# Mutating a minibinder against a NIPSNAP domain protein

The starting design is a helical, 79-residue minibinder that rests its third and fourth helices against a NIPSNAP domain-containing protein from Lactobacillaceae. All structures and binding outcomes here are model predictions, not assay measurements.

Target sequence: MKQLRIYTLKDQAAAHEYLENHWTKHLVSLPKFGIHVEKVFGENNPSGNCRVFALVSSSQDNLHELNAKYMQSDAFKDDMQGFDMTKIVSVEDVDLFPGENISNLF

Starting design: MSVIEIVERLAEVGDLSDEEVESLLRALLAHLEAGGLSAAEIRKIKNNIFLIYFLVSELKDEELREALFKRLEEVRKSQ

Modelled complex:
């Protein structure tokens, strides 16, 4: 199962802080919950809201349950420590179907 | 206080005390337990889910914390 996670931050500085200081922690924590991080990107938007995109997957077919366990854990609390959570304007999940034949072309 | 107002209050830039946060989260739980949330209310919670889960994780009251996690997970799964 694959999922695109979209984090909208209030500005580019918040997106950089989240990506650089907190996504590095997510990279360690998420695999422990069975969630593989394939790629993470920051939106290049210097004025206004700025997004962080994370492509995640799992061999299990319930990423929503795995993410719920993560978000209720001490790992999530620790990963987000020191970040002003009000800088996160919204969080969205987009469930994806696999493009396996397409990815073989790259 | 509506779900929208509760979430907006939690997300406001300002110095909320631990007591104020707990009071708002108890009010949120009451709405979640009553059910019947509108699509707009559900969307507001989902958009702010990281903030809400983080604040719930800091609650000292274990029973309140677990009740909120259970109800918030039901909202997160709803379409």
């Amino acid at each position: 199962m694959k999922q695109l996670r979209i984090y909208t931050l209030k500005d580019q500085a918040a997106a950089h802080e989240y990506l650089e200081n907190h996504w590095t922690k997510h990279l360690v924590s998420l695999p422990k919950f069975g969630i593989h991080v394939e790629k993470v990107f920051g939106e290049n938007n210097p004025s206004g809201n700025c997004r962080v995109f994370a492509l995640v997957s799992s061999s299990q077919d319930n990423l929503h349950e795995l993410n719920a366990k993560y978000m209720q854990s001490d790992a999530f609390k620790d990963d987000m420590q020191g970040f002003d959570m009000t800088k996160i304007v919204s969080v969205e999940d987009v469930d994806l179907f696999p493009g396996e034949n397409i990815s073989n072309l790259f | 206080m509506s779900v929208i107002e509760i979430v907006e209050r939690l997300a406001e830039v300002g110095d909320l005390s631990d007591e104020e946060v707990e009071s708002l989260l108890r009010a949120l739980l009451a709405h979640l337990e009553a059910g019947g949330l509108s699509a707009a209310e559900i969307r507001k919670i989902k958009n702010n889910i990281f903030l809400i889960y983080f604040l719930v994780s800091e609650l000292k009251d274990e029973e309140l914390r677990e009740a909120l996690f259970k109800r918030l997970e039901e909202v997160r799964k709803s379409q």

On binder helix 3, Phe50 sits in a hydrophobic pocket formed by target Tyr7, Met71, Phe76, Met80, Met85, Ile88 and Val91. Binder Ile49, Leu51, Tyr53 and Phe54 pack around it, and binder Asn47 makes a backbone hydrogen bond with Val91 on a target strand. On helix 4, binder Phe69, Glu73 and Lys77 meet target Gln72, Ala68 and Glu65, respectively.

Each mutant is made from, and compared with, the parent sequence, meaning the best design so far.

## F50Y

Adding a hydroxyl to binder Phe50 with F50Y gives a poorer predicted binder. The original ring lies among the target's aromatic and methionine side chains, whereas the mutant cannot be placed reliably. Burying a polar group without a suitable partner is a plausible cost.

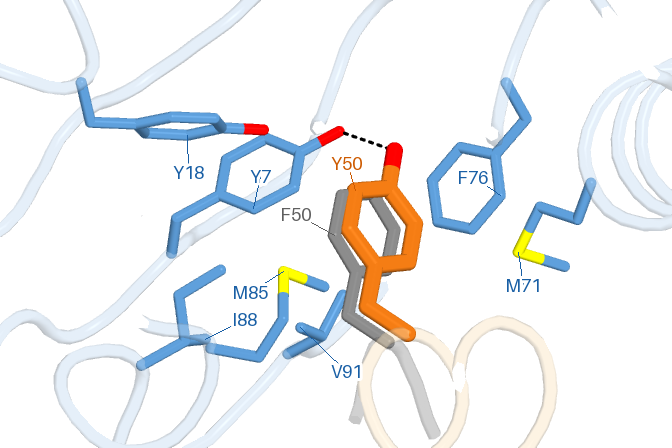
F50Y near target Tyr7, Tyr18, Met71 and Phe76, with the old side chain gray, the new one orange and target residues blue. Throughout, dashed lines are the polar contacts of just the one model drawn; only those that persist from model to model count as bonds in the text.

## A11Q and E12L

The helix 1 mutations A11Q and E12L leave the ranking about the same. Binder Gln11 only grazes target Thr86, as alanine does, and neither glutamate nor leucine at position 12 holds a contact. The parent sequence stays.

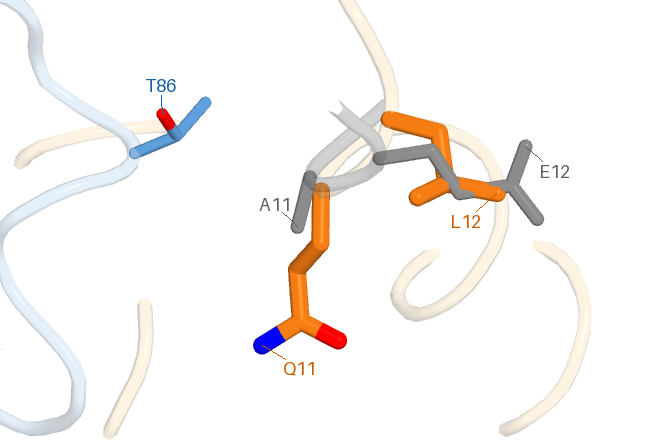
A11Q and E12L, shown with target Thr86.

## F50E

F50E is predicted to destabilize the complex. The model no longer settles on a binding arrangement. Glutamate removes the ring that lies against target Met71, Phe76 and Val91, and its charge would probably be expensive to strip of water in so nonpolar a pocket.

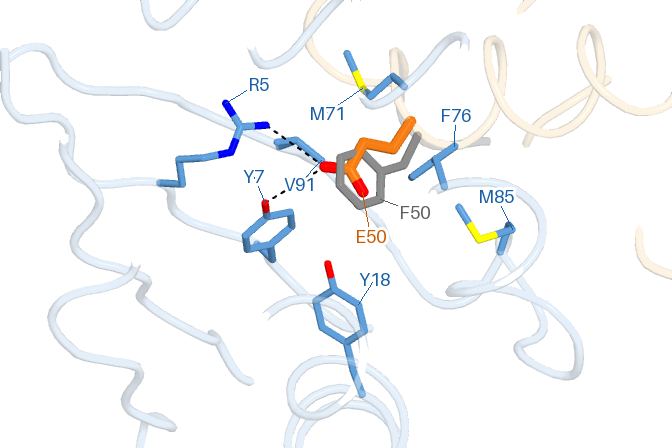
F50E among target Arg5, Tyr7, Tyr18, Met71 and Phe76.

## K77A

With K77A on helix 4, predicted binding is essentially unchanged. The salt bridge to target Glu65 disappears, and binder Phe50 loses touch with target Met85. The bridge seems dispensable, perhaps because water competes well for surface charges. The mutation is not kept.

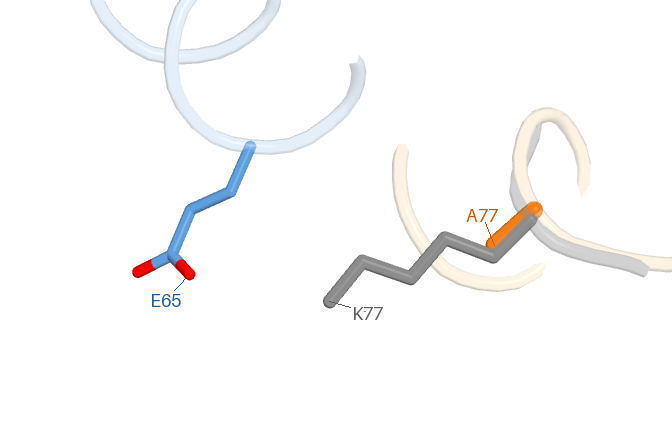
K77A on the binder, opposite target Glu65.

## I42F and K46P

The mutant carrying I42F and K46P ranks worse. In the parent sequence, binder Ile42 has no lasting target contact and Lys46 merely brushes target Val91, yet the mutant's placement is uncertain. Proline lacks a backbone NH and may distort helix 3 just ahead of its binding face, though its effect cannot be separated from that of I42F.

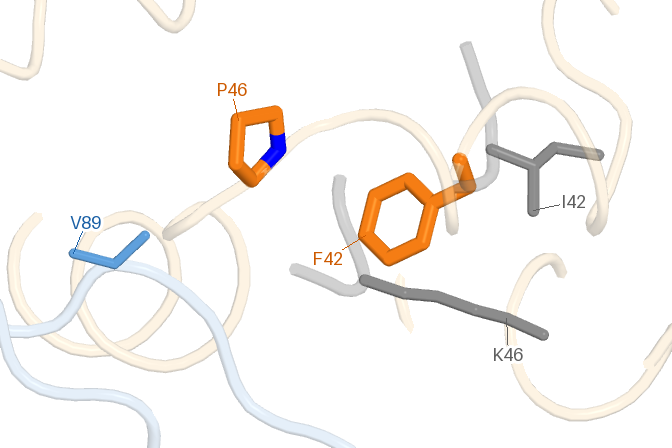
K46P and I42F laid onto the earlier design's pose, with target Val89.

## E12Y and N47D

Together, E12Y and N47D make the design less likely to bind, by the model. Binder Glu12 has no regular partner, while Asn47 lies against target Ser90 and bonds to the Val91 backbone. The mutant yields no dependable pose. Repulsion between Asp47 and nearby target Glu92 is one possibility, but E12Y may also contribute.

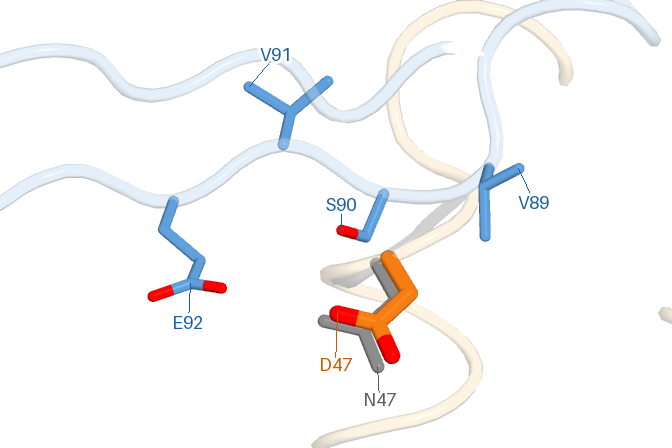
N47D beside target Val89, Ser90, Val91 and Glu92.

## I49L and F54I

Combining I49L with F54I on helix 3 produces a poorer predicted binder. In the parent sequence, binder Ile49 touches target Met71 and Val91, and Phe54 covers target Lys77, Met80 and Met85. The mutant does not dock convincingly. Both replacements are hydrophobic, which suggests that shape matters at one or both positions.

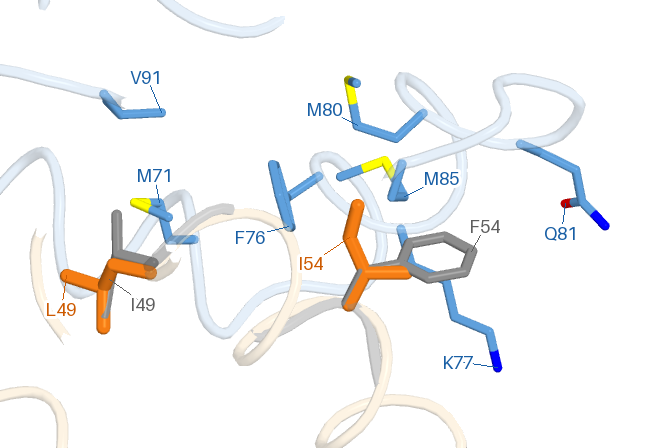
F54I and I49L laid onto the earlier design's pose, with target Met71, Lys77, Met80, Met85 and Val91.

## Y53V and F54L

The pair Y53V and F54L is predicted to destabilize the complex. Binder Tyr53 normally rests on target Met71 and Gln72, next to the patch under binder Phe54. With both rings gone, the model finds no trustworthy placement. The smaller side chains probably cover this surface less well, and valine is also a poor helix former.

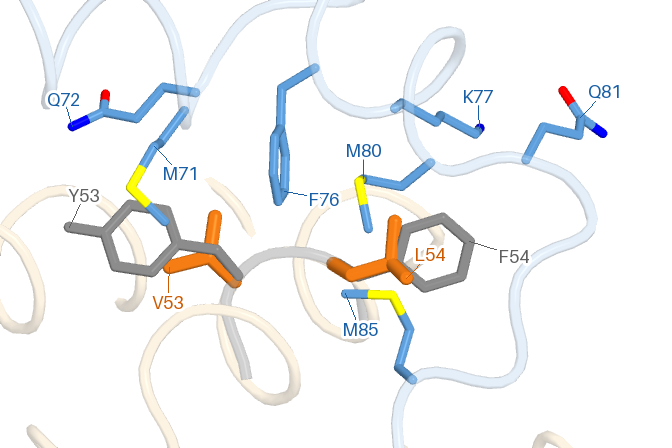
F54L and Y53V laid onto the earlier design's pose, with target Met71, Gln72, Lys77, Met80 and Met85.

## A11R and R76A

The mutant with A11R and R76A ranks far better and becomes the parent sequence. Where binder Ala11 hardly reaches the target, Arg11 hydrogen-bonds to the backbone of target Thr86 and Ile88. Arginine's length and hydrogen bond donors suit backbone carbonyls, which the earlier glutamine does not engage.

On helix 4, binder Arg76 skims target His64, Ala68 and Asp93, while Ala76 skims only His64. Binder Glu73 gains a hydrogen bond to target Gln72 but approaches the like-charged Glu65. Binder Ile49 leaves target Met71, and binder Lys77 loses its salt bridge. The Arg11 bonds are an attractive explanation, but neither mutation is tested alone.

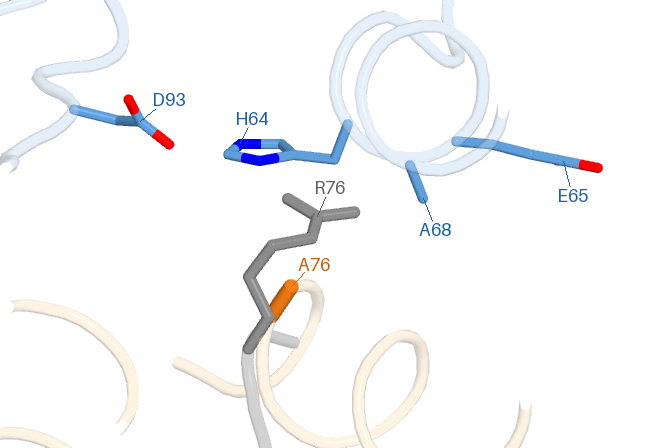
R76A near target His64, Glu65, Ala68 and Asp93.

## G14N

G14N, in the loop after helix 1, gives a better predicted binder. Glycine makes no steady contact, whereas Asn14 hydrogen-bonds to Asp84 in a target loop. An amide is a good donor to a carboxylate, which likely accounts for the gain. Binder Ile49 also regains target Met71, while binder Phe50 and Leu51 lose target Ile88 and Met85, respectively. The parent sequence now carries A11R, G14N and R76A.

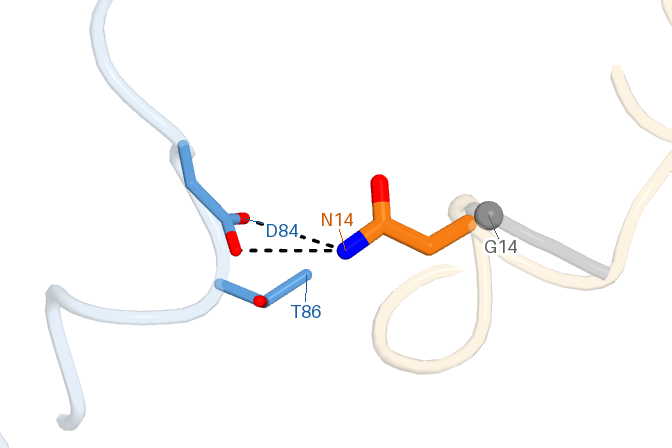
G14N beside target Asp84 and Thr86.

## N14L and E73N

With N14L and E73N, the design is far less likely to bind, by the model. Binder Leu14 cannot make the side-chain bond to target Asp84. Binder Asn73 keeps the contacts with target Ala68 and Gln72 and sheds the repulsion from Glu65, but it gives up the salt bridge that Glu73 makes with target Lys69. Either lost polar link could matter, and renewed packing of binder Leu51 on target Met85 does not compensate.

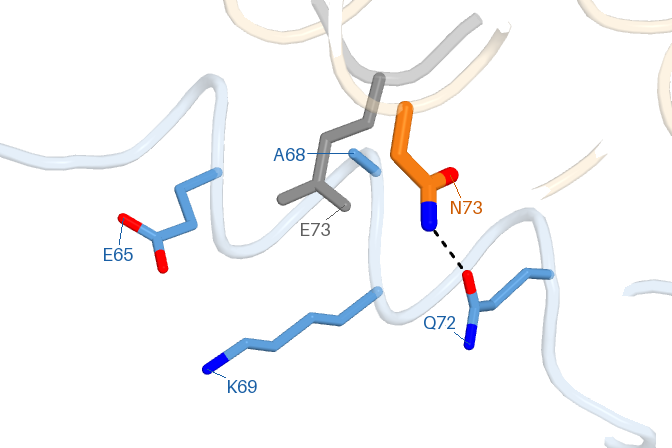
E73N with target Glu65, Ala68, Lys69 and Gln72.

## A76F

A76F ranks about level with the parent sequence and is not adopted. Binder Ala76 scarcely meets target His64, while Phe76 spreads across His64, Asn67, Ala68 and Met71. The contacts do not explain why this extra packing brings no benefit.

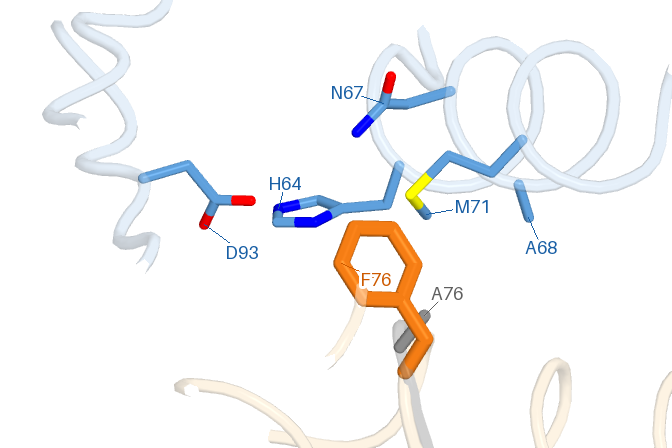
A76F with target His64, Asn67, Ala68 and Met71.

## N14H and F50W

Introducing N14H with F50W makes neither a better nor a poorer predicted binder. Binder His14 preserves the hydrogen bond to target Asp84. Trp50 keeps the pocket contacts and extends to target Tyr18, His26, Tyr70 and Met80. Elsewhere, binder Ser57 gains a backbone hydrogen bond with target Lys77, and binder Glu73 leaves target Glu65 and Ala68.

The pocket appears to accept a larger ring, so tyrosine's difficulty may be its hydroxyl, although that mutant has a different parent sequence. Neither mutation is carried forward.

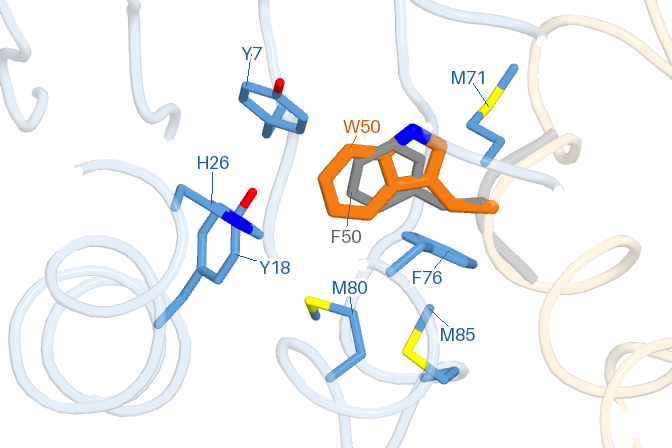
F50W among target Tyr7, Tyr18, His26, Met71, Phe76 and Met80.

## F50M

The predicted stability of the complex holds steady with F50M. Binder Met50 loses target Met71 but adds Tyr18, Met80 and Ile88 to the remaining pocket contacts. A flexible nonpolar chain can apparently stand in for the ring. The parent sequence retains Phe50.

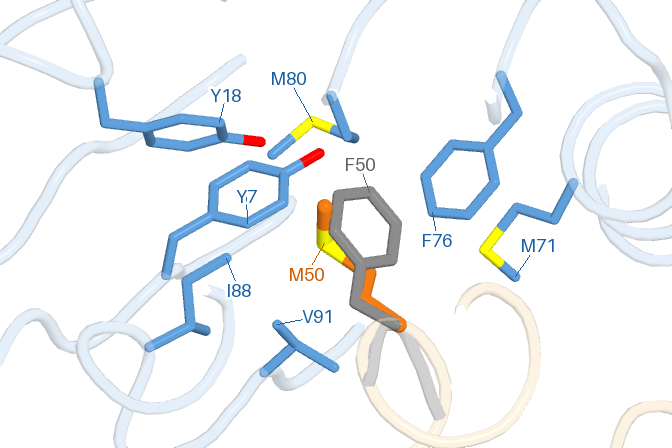
F50M among target Tyr7, Tyr18, Phe76, Met80, Ile88 and Val91.

## N47R and S57G

The N47R and S57G mutant is about as likely to bind as the parent sequence, by the model. Binder Arg47 still lies against target Ser90 and bonds to Val91, as befits a link between backbones. Gly57 loses most of serine's packing on target Lys77. Both mutations seem tolerated, unless their effects cancel, and neither is kept.

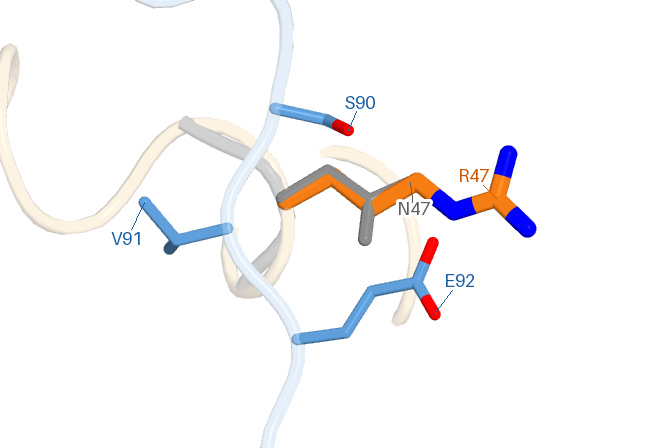
N47R beside target Ser90, Val91 and Glu92.

## K46L

K46L makes no clear difference to the ranking and is set aside. Binder Leu46, like lysine, only brushes target Val91, and a new hydrogen bond from binder Gln79 to target His64 brings no evident gain. Tolerance of helix-friendly leucine fits the idea that proline here disturbs the backbone.

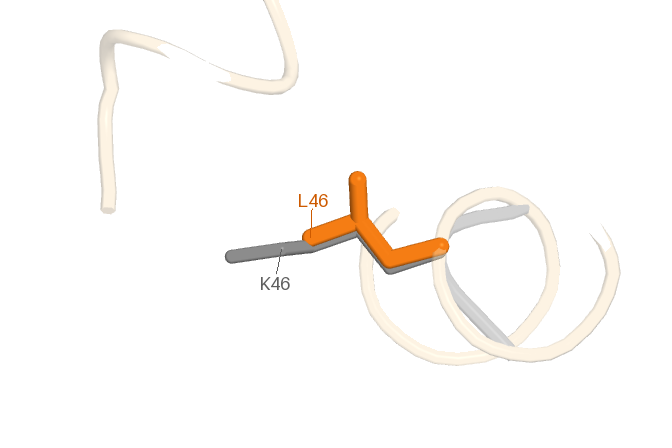
K46L, with no target residue close enough to be drawn.

## Y53R and S57N

Pairing Y53R with S57N gives a far poorer predicted binder. Binder Arg53 keeps target Met71 but trades Gln72 for Ala68. Asn57 bonds to the backbone of target Ser73 instead of resting on Lys77.

The changes spread: binder Phe54 shifts from target Lys77 to Phe76, and binder Phe50 picks up target Ile88. On helix 4, binder Glu73 loses its bond to target Gln72, and binder Lys77 its packing on target Glu65. Losing the tyrosine ring may unsettle both helices, though S57N could share responsibility.

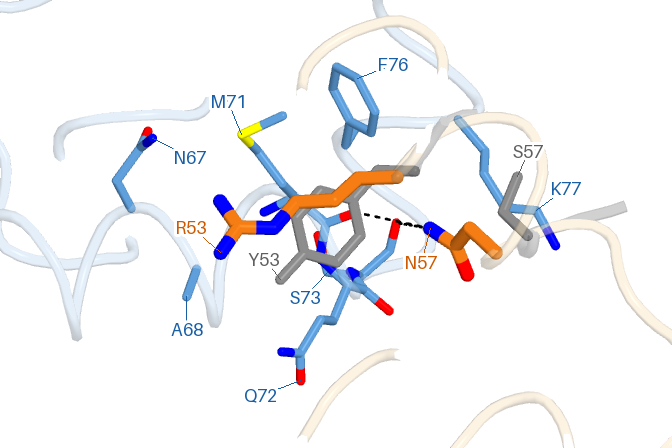
Y53R and S57N with target Ala68, Met71, Gln72, Ser73 and Lys77.

## The resulting design

The best design overall carries A11R, G14N and R76A. It ranks far better than the start, and its interface is predicted with confidence.

Final sequence: MSVIEIVERLREVNDLSDEEVESLLRALLAHLEAGGLSAAEIRKIKNNIFLIYFLVSELKDEELREALFKRLEEVAKSQ

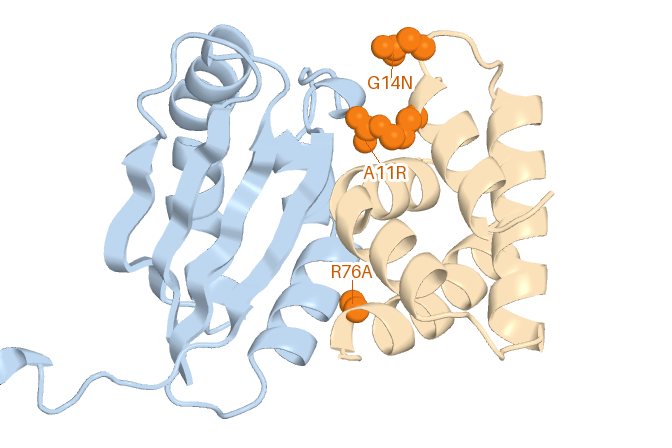
The whole final complex, target pale blue and binder pale orange, with side chains that differ from the start as orange spheres.

## What this target wants from a binder

The predictions favor a hydrophobic center on binder helix 3. Position 50 wants a large, mostly nonpolar side chain against target Tyr7, Phe76, Met85 and Val91. Phenylalanine and methionine serve about equally, and tryptophan appears acceptable. Binder Ile49, Tyr53 and Phe54 are best retained over target Met71, Gln72, Lys77 and Met80, although that evidence comes from paired mutations.

Around this center, the model favors well-placed polar groups. Binder position 14 benefits from a donor to target Asp84, such as asparagine or perhaps histidine. The best design also has Arg11 reaching the backbone of target Thr86 and Ile88, and Glu73 pairing with target Lys69 and Gln72. Binder position 47 holds target Val91 through its backbone with either asparagine or arginine. Extra bulk at binder position 76 adds little, as does the starting salt bridge from binder Lys77.

The predictions disfavor tyrosine or glutamate at binder position 50. With less certainty about individual causes, they also argue against proline at 46, aspartate at 47, small aliphatic replacements for the rings at 53 and 54, arginine at 53, and giving up the polar links to target Asp84 and Lys69.